Single-residue edits of a nanobody against a Rhodospirillales acyl carrier protein

The target was an acyl carrier protein from Rhodospirillales, a member of the family that carries growing acyl chains between enzymes. Its site was a mostly helical surface, with a hydrophobic patch bordered by polar and acidic residues.

Target sequence: MHTLKRLMNVFSTVLEIDDETTIKNLEYNTIPKWDSVGHMQLIAAIETEFDILMETEQIIDMNCFDMACSILGDHGIDNITRK

Starting nanobody (VHH) sequence: QVQLVESGGGLVQAGASLRLSCAASGSSDILLRSVMGWYRQAPGKQRELVAAILGDGRYTNYADSVKGRFTISRDRAKNMVYLQMNSLKPEDTAVYYCNFNAVLRGQRYNSWGQGTQVTVSS

Predicted complex (target, then binder):
Amino acid sequence: MHTLKRLMNVFSTVLEIDDETTIKNLEYNTIPKWDSVGHMQLIAAIETEFDILMETEQIIDMNCFDMACSILGDHGIDNITRK
Amino acid sequence: QVQLVESGGGLVQAGASLRLSCAASGSSDILLRSVMGWYRQAPGKQRELVAAILGDGRYTNYADSVKGRFTISRDRAKNMVYLQMNSLKPEDTAVYYCNFNAVLRGQRYNSWGQGTQVTVSS
Repeated sequence: MHTLKRLMNVFSTVLEIDDETTIKNLEYNTIPKWDSVGHMQLIAAIETEFDILMETEQIIDMNCFDMACSILGDHGIDNITRK
Repeated sequence: QVQLVESGGGLVQAGASLRLSCAASGSSDILLRSVMGWYRQAPGKQRELVAAILGDGRYTNYADSVKGRFTISRDRAKNMVYLQMNSLKPEDTAVYYCNFNAVLRGQRYNSWGQGTQVTVSS
């Protein structure tokens, strides 16, 4: 499964959203499910899926799907950004 | 698959302290990267978040009503999560539940303990 699809599936499962366009446009704390606890759940799920540990700064900065992609890239999971 | 056992509840006077404990058991993979936390439910009210802690303790979150008085912590070697409750108020009276949440391979795991009663008398 493509890295992008794996990340989309994590967002979809944690946030209970099926629509990929919606996920790509979401921002932290703009929907009920992506509040502070939902954020922690999302971080943990991403770390589990990709076997990484985010730095505290990265946890704080991950406010959208594109930032999550960037953080994965910083951890060497970079085929998510290819055209 | 994650089993949670709470302890440490009781009856105390306002201003006192209590420490709640939650022992977690299950596979090490699912325990390593999880969100654990404490929720509470007073009679006639909805269950509400008290505090949550990310995996290895890097990140915590608190309800506004308990900030500065309650501290969540984790002992990963013992698979324990603690809630230190200081300066207790009658409003803190509730059943306190330990929660475990993780998502692994597209599956959500959400486990609750049976709860421990905390009663704070004026």

All structures and outcomes described here were computed, and none was tested in the laboratory. Residues are numbered sequentially along each chain, without an antibody numbering scheme.

In the starting model, binder V35 (CDR1) and A52, L54 and Y59 (CDR2) gathered around target M40, while framework L49 rested on target V37. Binder R33 and R58 formed salt bridges with target D51 and E47, respectively. From CDR3, N101, V103 and R108 covered target T13, V14, Q41 and A45. Each mutant was made from the running best, initially this design, and compared with it.

A102L was favored by the calculation and became the running best. Neither alanine nor leucine at this CDR3 position kept a steady contact with the target, so the contacts did not explain the gain. Leucine may have helped to support the loop between its contacting neighbors, binder N101 and V103.

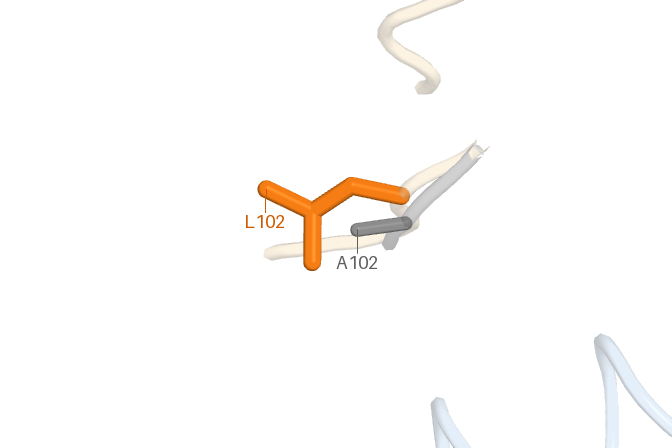
The A102L edit, with the old side chain in gray and the new one in orange; target residues, blue in the close-ups, are too distant to appear here. Dashes in these pictures mark polar contacts in a single prediction; the description keeps to bonds found in a majority of the models.

With V103M, predicted affinity fell, and valine was retained. Both side chains lay against target T13, V14 and A45, so the longer methionine found no additional partner for CDR3. A compact, branched residue probably fitted this patch better than a flexible one.

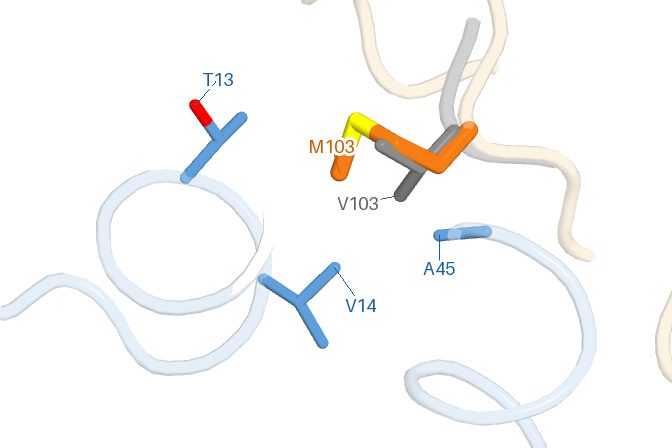
V103M beside target T13, V14 and A45.

V35M was predicted to be deleterious and was dropped. Methionine kept valine's contacts with target M40 and Q41 and also reached V37, while binder R33 gained contacts with target E47 and D51, including a salt bridge to the latter. These additions did not translate into a better design, perhaps because the center of the interface accommodated the longer side chain poorly.

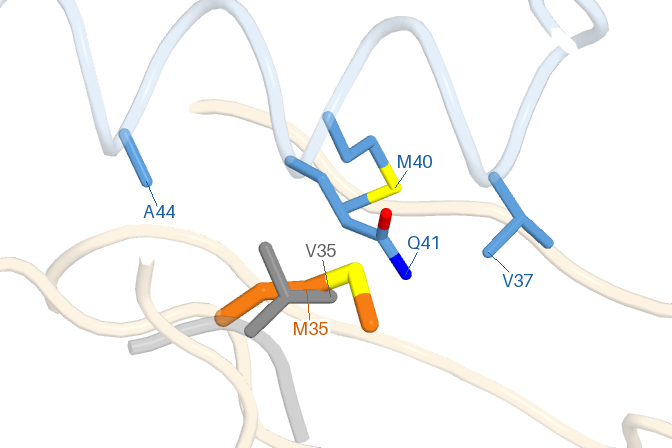
V35M with target V37, M40, Q41 and A44.

R108I was predicted to be neutral, leaving the running best unchanged. The CDR3 arginine had hydrogen-bonded to target Q41 and the backbone of V14, whereas isoleucine leaned on target T13. Nonpolar packing may have roughly compensated for the lost hydrogen bonds.

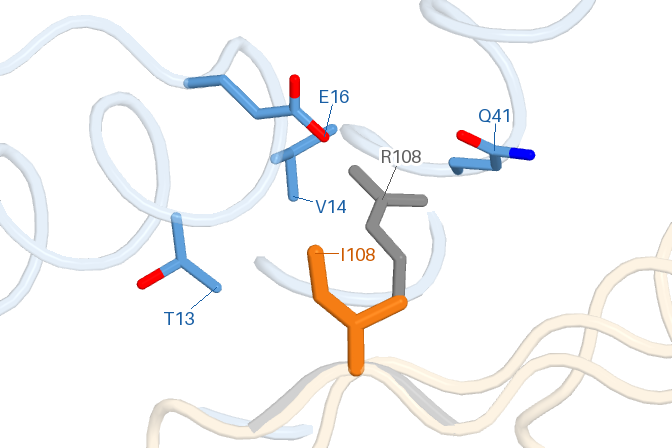
R108I with target T13, V14, E16 and Q41.

Predicted affinity rose with A52I, which joined A102L in the running best. Alanine in CDR2 had touched target M40, and isoleucine spanned both M40 and V37, plausibly burying more of the hydrophobic patch. Elsewhere, binder Y59 gained contact with target T56, and binder R108 with target T13. The improvement came despite the loss of hydrogen bonds from binder R58 to the target M54 backbone and from binder N61 to target S36.

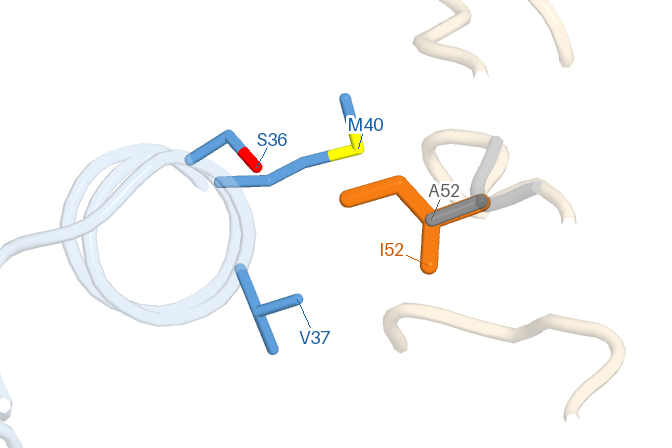
A52I beside target S36, V37 and M40.

The calculation neither favored nor disfavored T60M, and the edit was not kept. Threonine and methionine at this CDR2 position both only grazed target M40, so the added hydrophobic length supplied no firm packing.

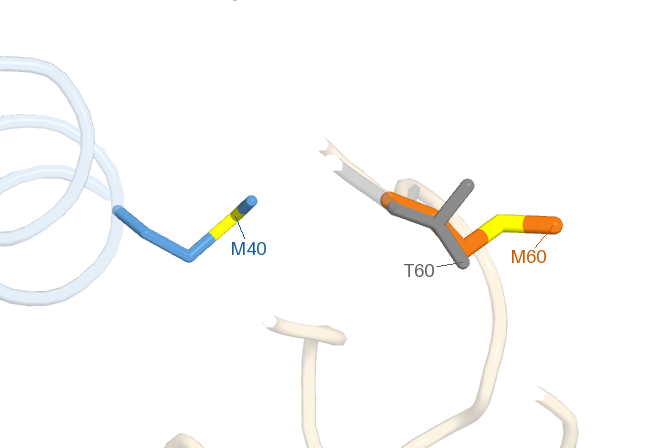
T60M near target M40.

Y59N was disfavored by the calculation. The CDR2 tyrosine had stretched across target M40, T56, I59 and I60, of which asparagine retained M40 and I59. Binder R108 also lost its contact with target T13. A small polar amide was probably a poor substitute for an aromatic ring on this largely nonpolar surface.

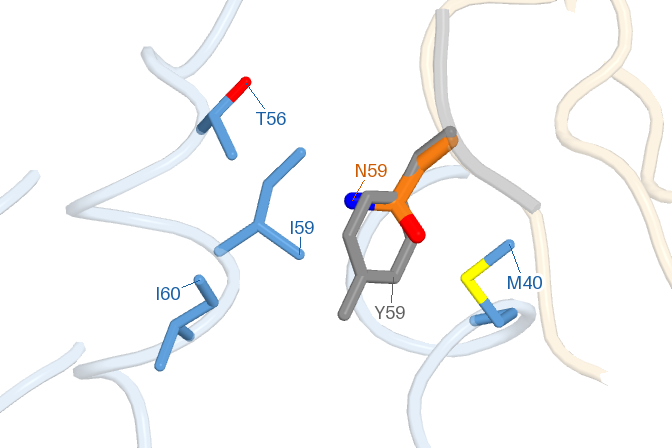
Y59N with target M40, T56, I59 and I60.

For D56A, predicted affinity fell sharply. The CDR2 aspartate had only brushed target L53, and alanine made no lasting contact. Binder R58 regained its hydrogen bond to the target M54 backbone, while binder R108 lost its packing against target T13. These modest shifts did not account for so large an effect; the aspartate may have helped to shape its own loop.

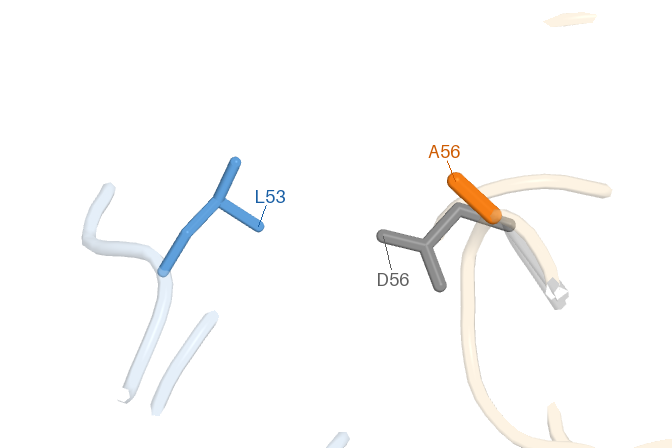
D56A near target L53.

R33P was predicted to be strongly deleterious. In the running best, this CDR1 arginine made only glancing contact with target A44 and T48, and proline was similarly marginal against A44, E47 and T48. Binder R58 gained packing against target L53 and binder N61 a hydrogen bond to target S36, while binder R108 lost target T13. The contacts offered no clear cause.

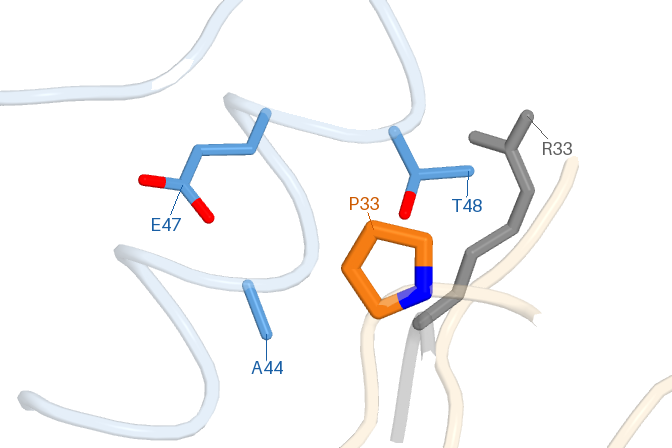
R33P with target A44, E47 and T48.

R33S was also strongly disfavored by the calculation, so arginine stayed. Serine skimmed target A44 and T48 as arginine had, and binder R108 again lost target T13. Because serine and proline both fared badly, proline's backbone constraint was unlikely to be the whole explanation. Both removed a positive charge near target E47 and D51, which may have mattered even without a persistent salt bridge.

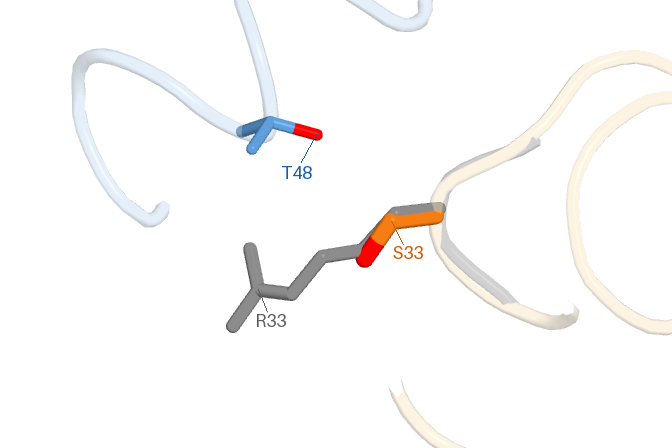
R33S near target T48.

R58W caused a large fall in predicted affinity. The CDR2 arginine had formed a salt bridge with target E47, which the bulky, uncharged tryptophan could not reproduce. The mutant could not be placed reliably on the target, so its new contacts remained unknown.

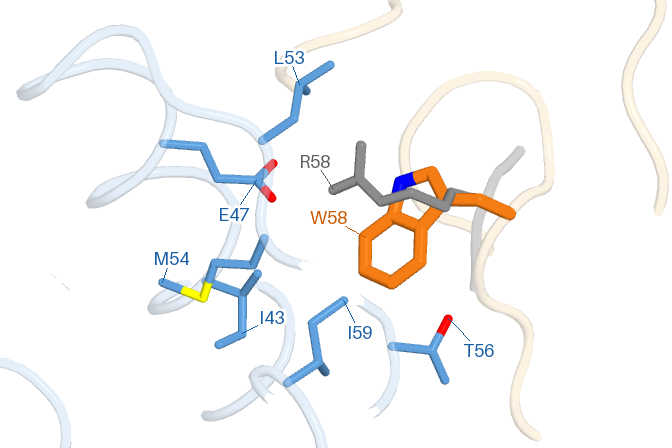
The R58W mutant laid onto the earlier design's pose, with target I43, E47, L53, M54, T56 and I59.

The calculation strongly disfavored R58L as well. Leucine gave up the salt bridge to target E47 without establishing a steady contact of its own, and binder R108 lost its packing against target T13. Large penalties for both an aromatic and a smaller aliphatic residue suggested that the position depended on arginine's charge and reach.

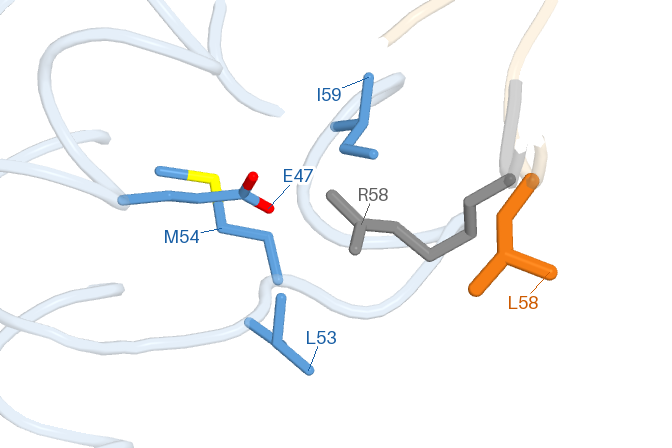
R58L with target E47, L53, M54 and I59.

Predicted affinity fell with L54I. Leucine in CDR2 had rested against target M40 and A44, whereas its isomer met M40 and I43. Since size and hydrophobicity were nearly unchanged, the penalty probably arose from moving the side-chain branch closer to the backbone.

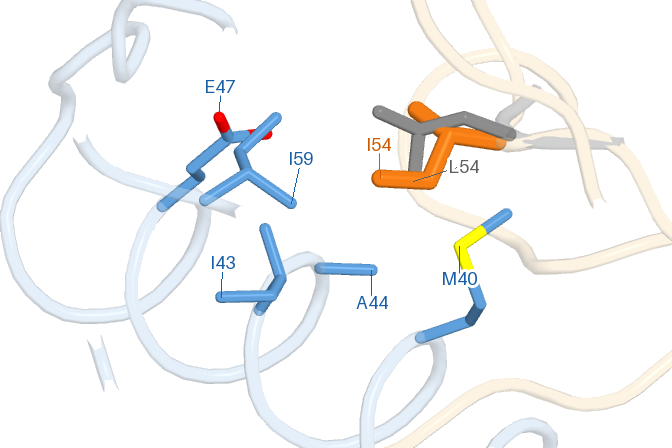
L54I among target M40, I43, A44, E47 and I59.

V35I was predicted to be strongly deleterious. Isoleucine preserved the contacts with target M40 and Q41 and extended to A44, while binder L54 lost its own contact with that alanine. The extra carbon may have crowded a closely fitted region, where a rigid, branched side chain could adjust less readily than methionine had.

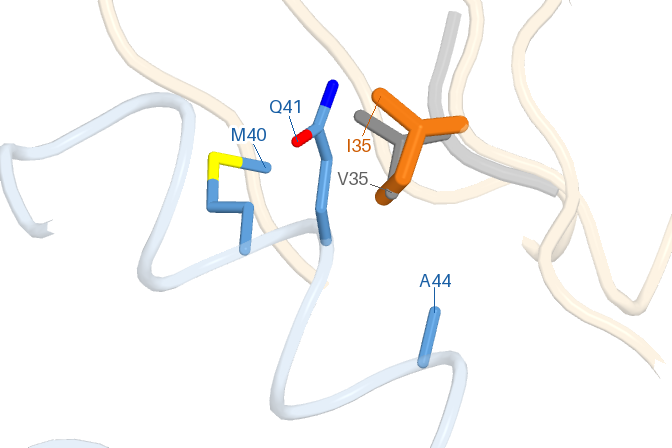
V35I beside target M40, Q41 and A44.

G106T was heavily disfavored by the calculation. Glycine and threonine at this CDR3 position both lay at the fringe of target T13, and binder Y59 lost contact with target T56. The local contacts left the penalty unexplained. Glycine permits backbone angles that are costly for other residues, and the loop may have relied on that freedom.

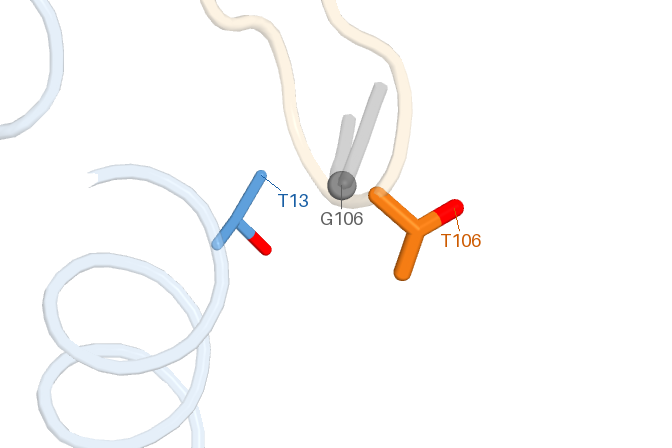
G106T near target T13.

With V35P, predicted affinity fell. Proline added target A44 to valine's contacts with M40 and Q41. Binder R33 gained a salt bridge to target D51, and binder R33 and R58 gained hydrogen bonds to the target backbone, but binder L54, Y59 and R108 lost packing against target A44, T56 and T13, respectively. Methionine, isoleucine and proline had each touched more of the target and fared worse, suggesting that valine's particular shape mattered.

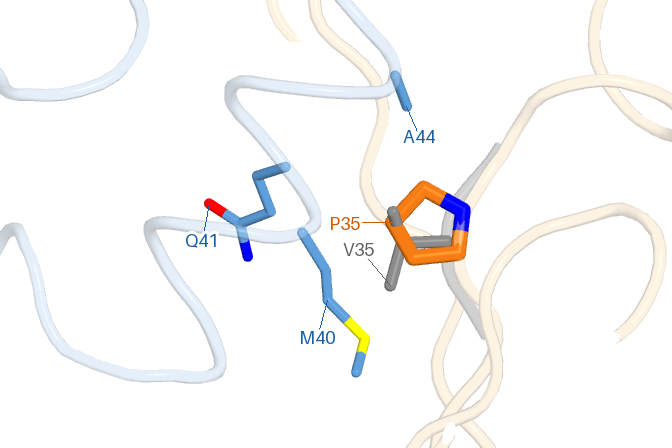
V35P beside target M40, Q41 and A44.

T60A was predicted to be beneficial and was carried forward with A52I and A102L. Alanine, like threonine, scarcely reached target M40. Binder R58 gained packing against target L53, and binder R108 lost it against target T13. Given that methionine had been neutral here, the benefit was probably indirect, with a small side chain perhaps letting CDR2 settle more favorably.

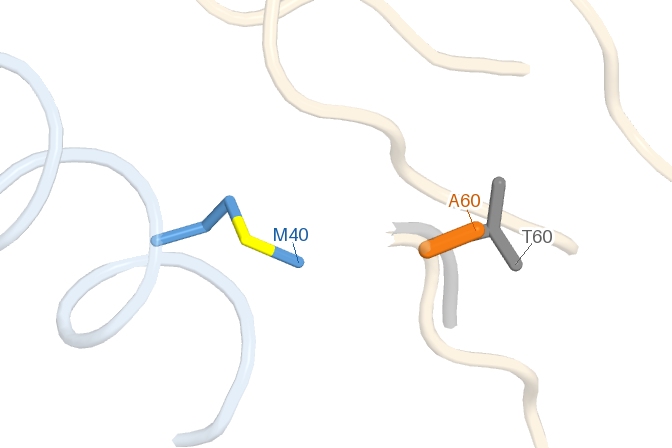
T60A near target M40.

The calculation disfavored Y59S relative to the new running best. Tyrosine's broad coverage of target M40, T56, I59 and I60 shrank to a faint contact with M40. Together with the asparagine mutant, this suggested that a small polar residue could not replace the ring's packing surface.

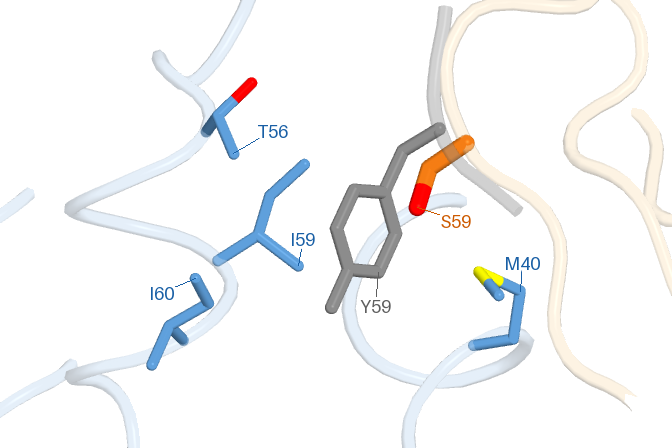
Y59S with target M40, T56, I59 and I60.

G106D was predicted to be deleterious, and glycine was retained. Aspartate stayed as peripheral to target T13 as glycine had been, although binder R108 gained a hydrogen bond to the backbone of that threonine. The penalty was milder than for G106T, consistent with a backbone effect, since aspartate generally tolerates glycine-like turn geometry better than threonine does.

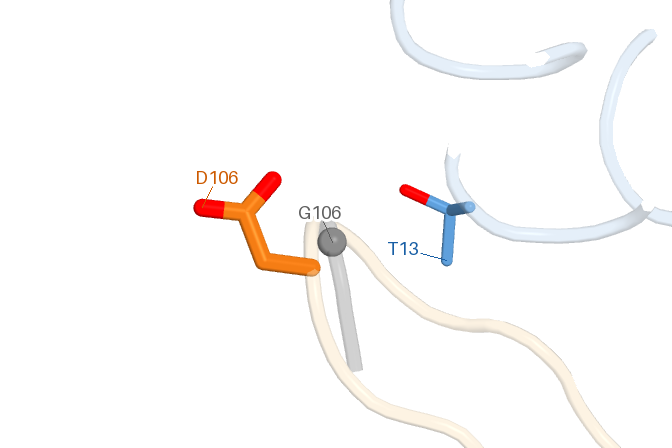
G106D near target T13.

The best design overall was A52I+T60A+A102L. It was strongly favored by the calculation over the starting nanobody, and its interface was predicted with confidence.

Final sequence: QVQLVESGGGLVQAGASLRLSCAASGSSDILLRSVMGWYRQAPGKQRELVAIILGDGRYANYADSVKGRFTISRDRAKNMVYLQMNSLKPEDTAVYYCNFNLVLRGQRYNSWGQGTQVTVSS

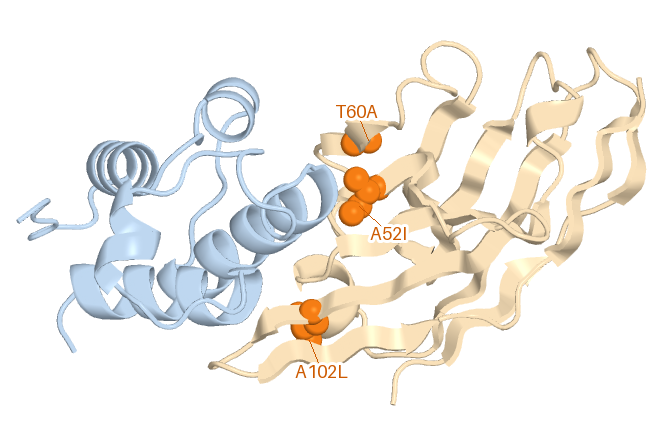
The final complex, with the target in pale blue, the binder in pale orange and the side chains of A52I+T60A+A102L as orange spheres.

The predictions favored a closely fitted hydrophobic cluster around target M40 and V37. On the binder, this meant valine at 35, isoleucine at 52 and leucine at 54, flanked by framework L49, with a tyrosine at 59 extending over target T56, I59 and I60. Binder R58 supplied a long, positively charged partner for target E47. In CDR3, N101 lay against target Q41, and a compact valine at 103 suited target T13, V14 and A45. Binder R108 ended with a hydrogen bond to the target V14 backbone and a salt bridge to target E16, although isoleucine had been tolerated there in an earlier design.

At binder positions with little direct contact, the predictions favored alanine at 60 and leucine at 102, along with keeping R33, D56 and G106. They argued against removing the charges at 33, 56 or 58, adding a side chain at 106, replacing Y59 with a small polar residue, or reshaping the side chains at 35, 54 and 103, even when the replacement touched more of the target.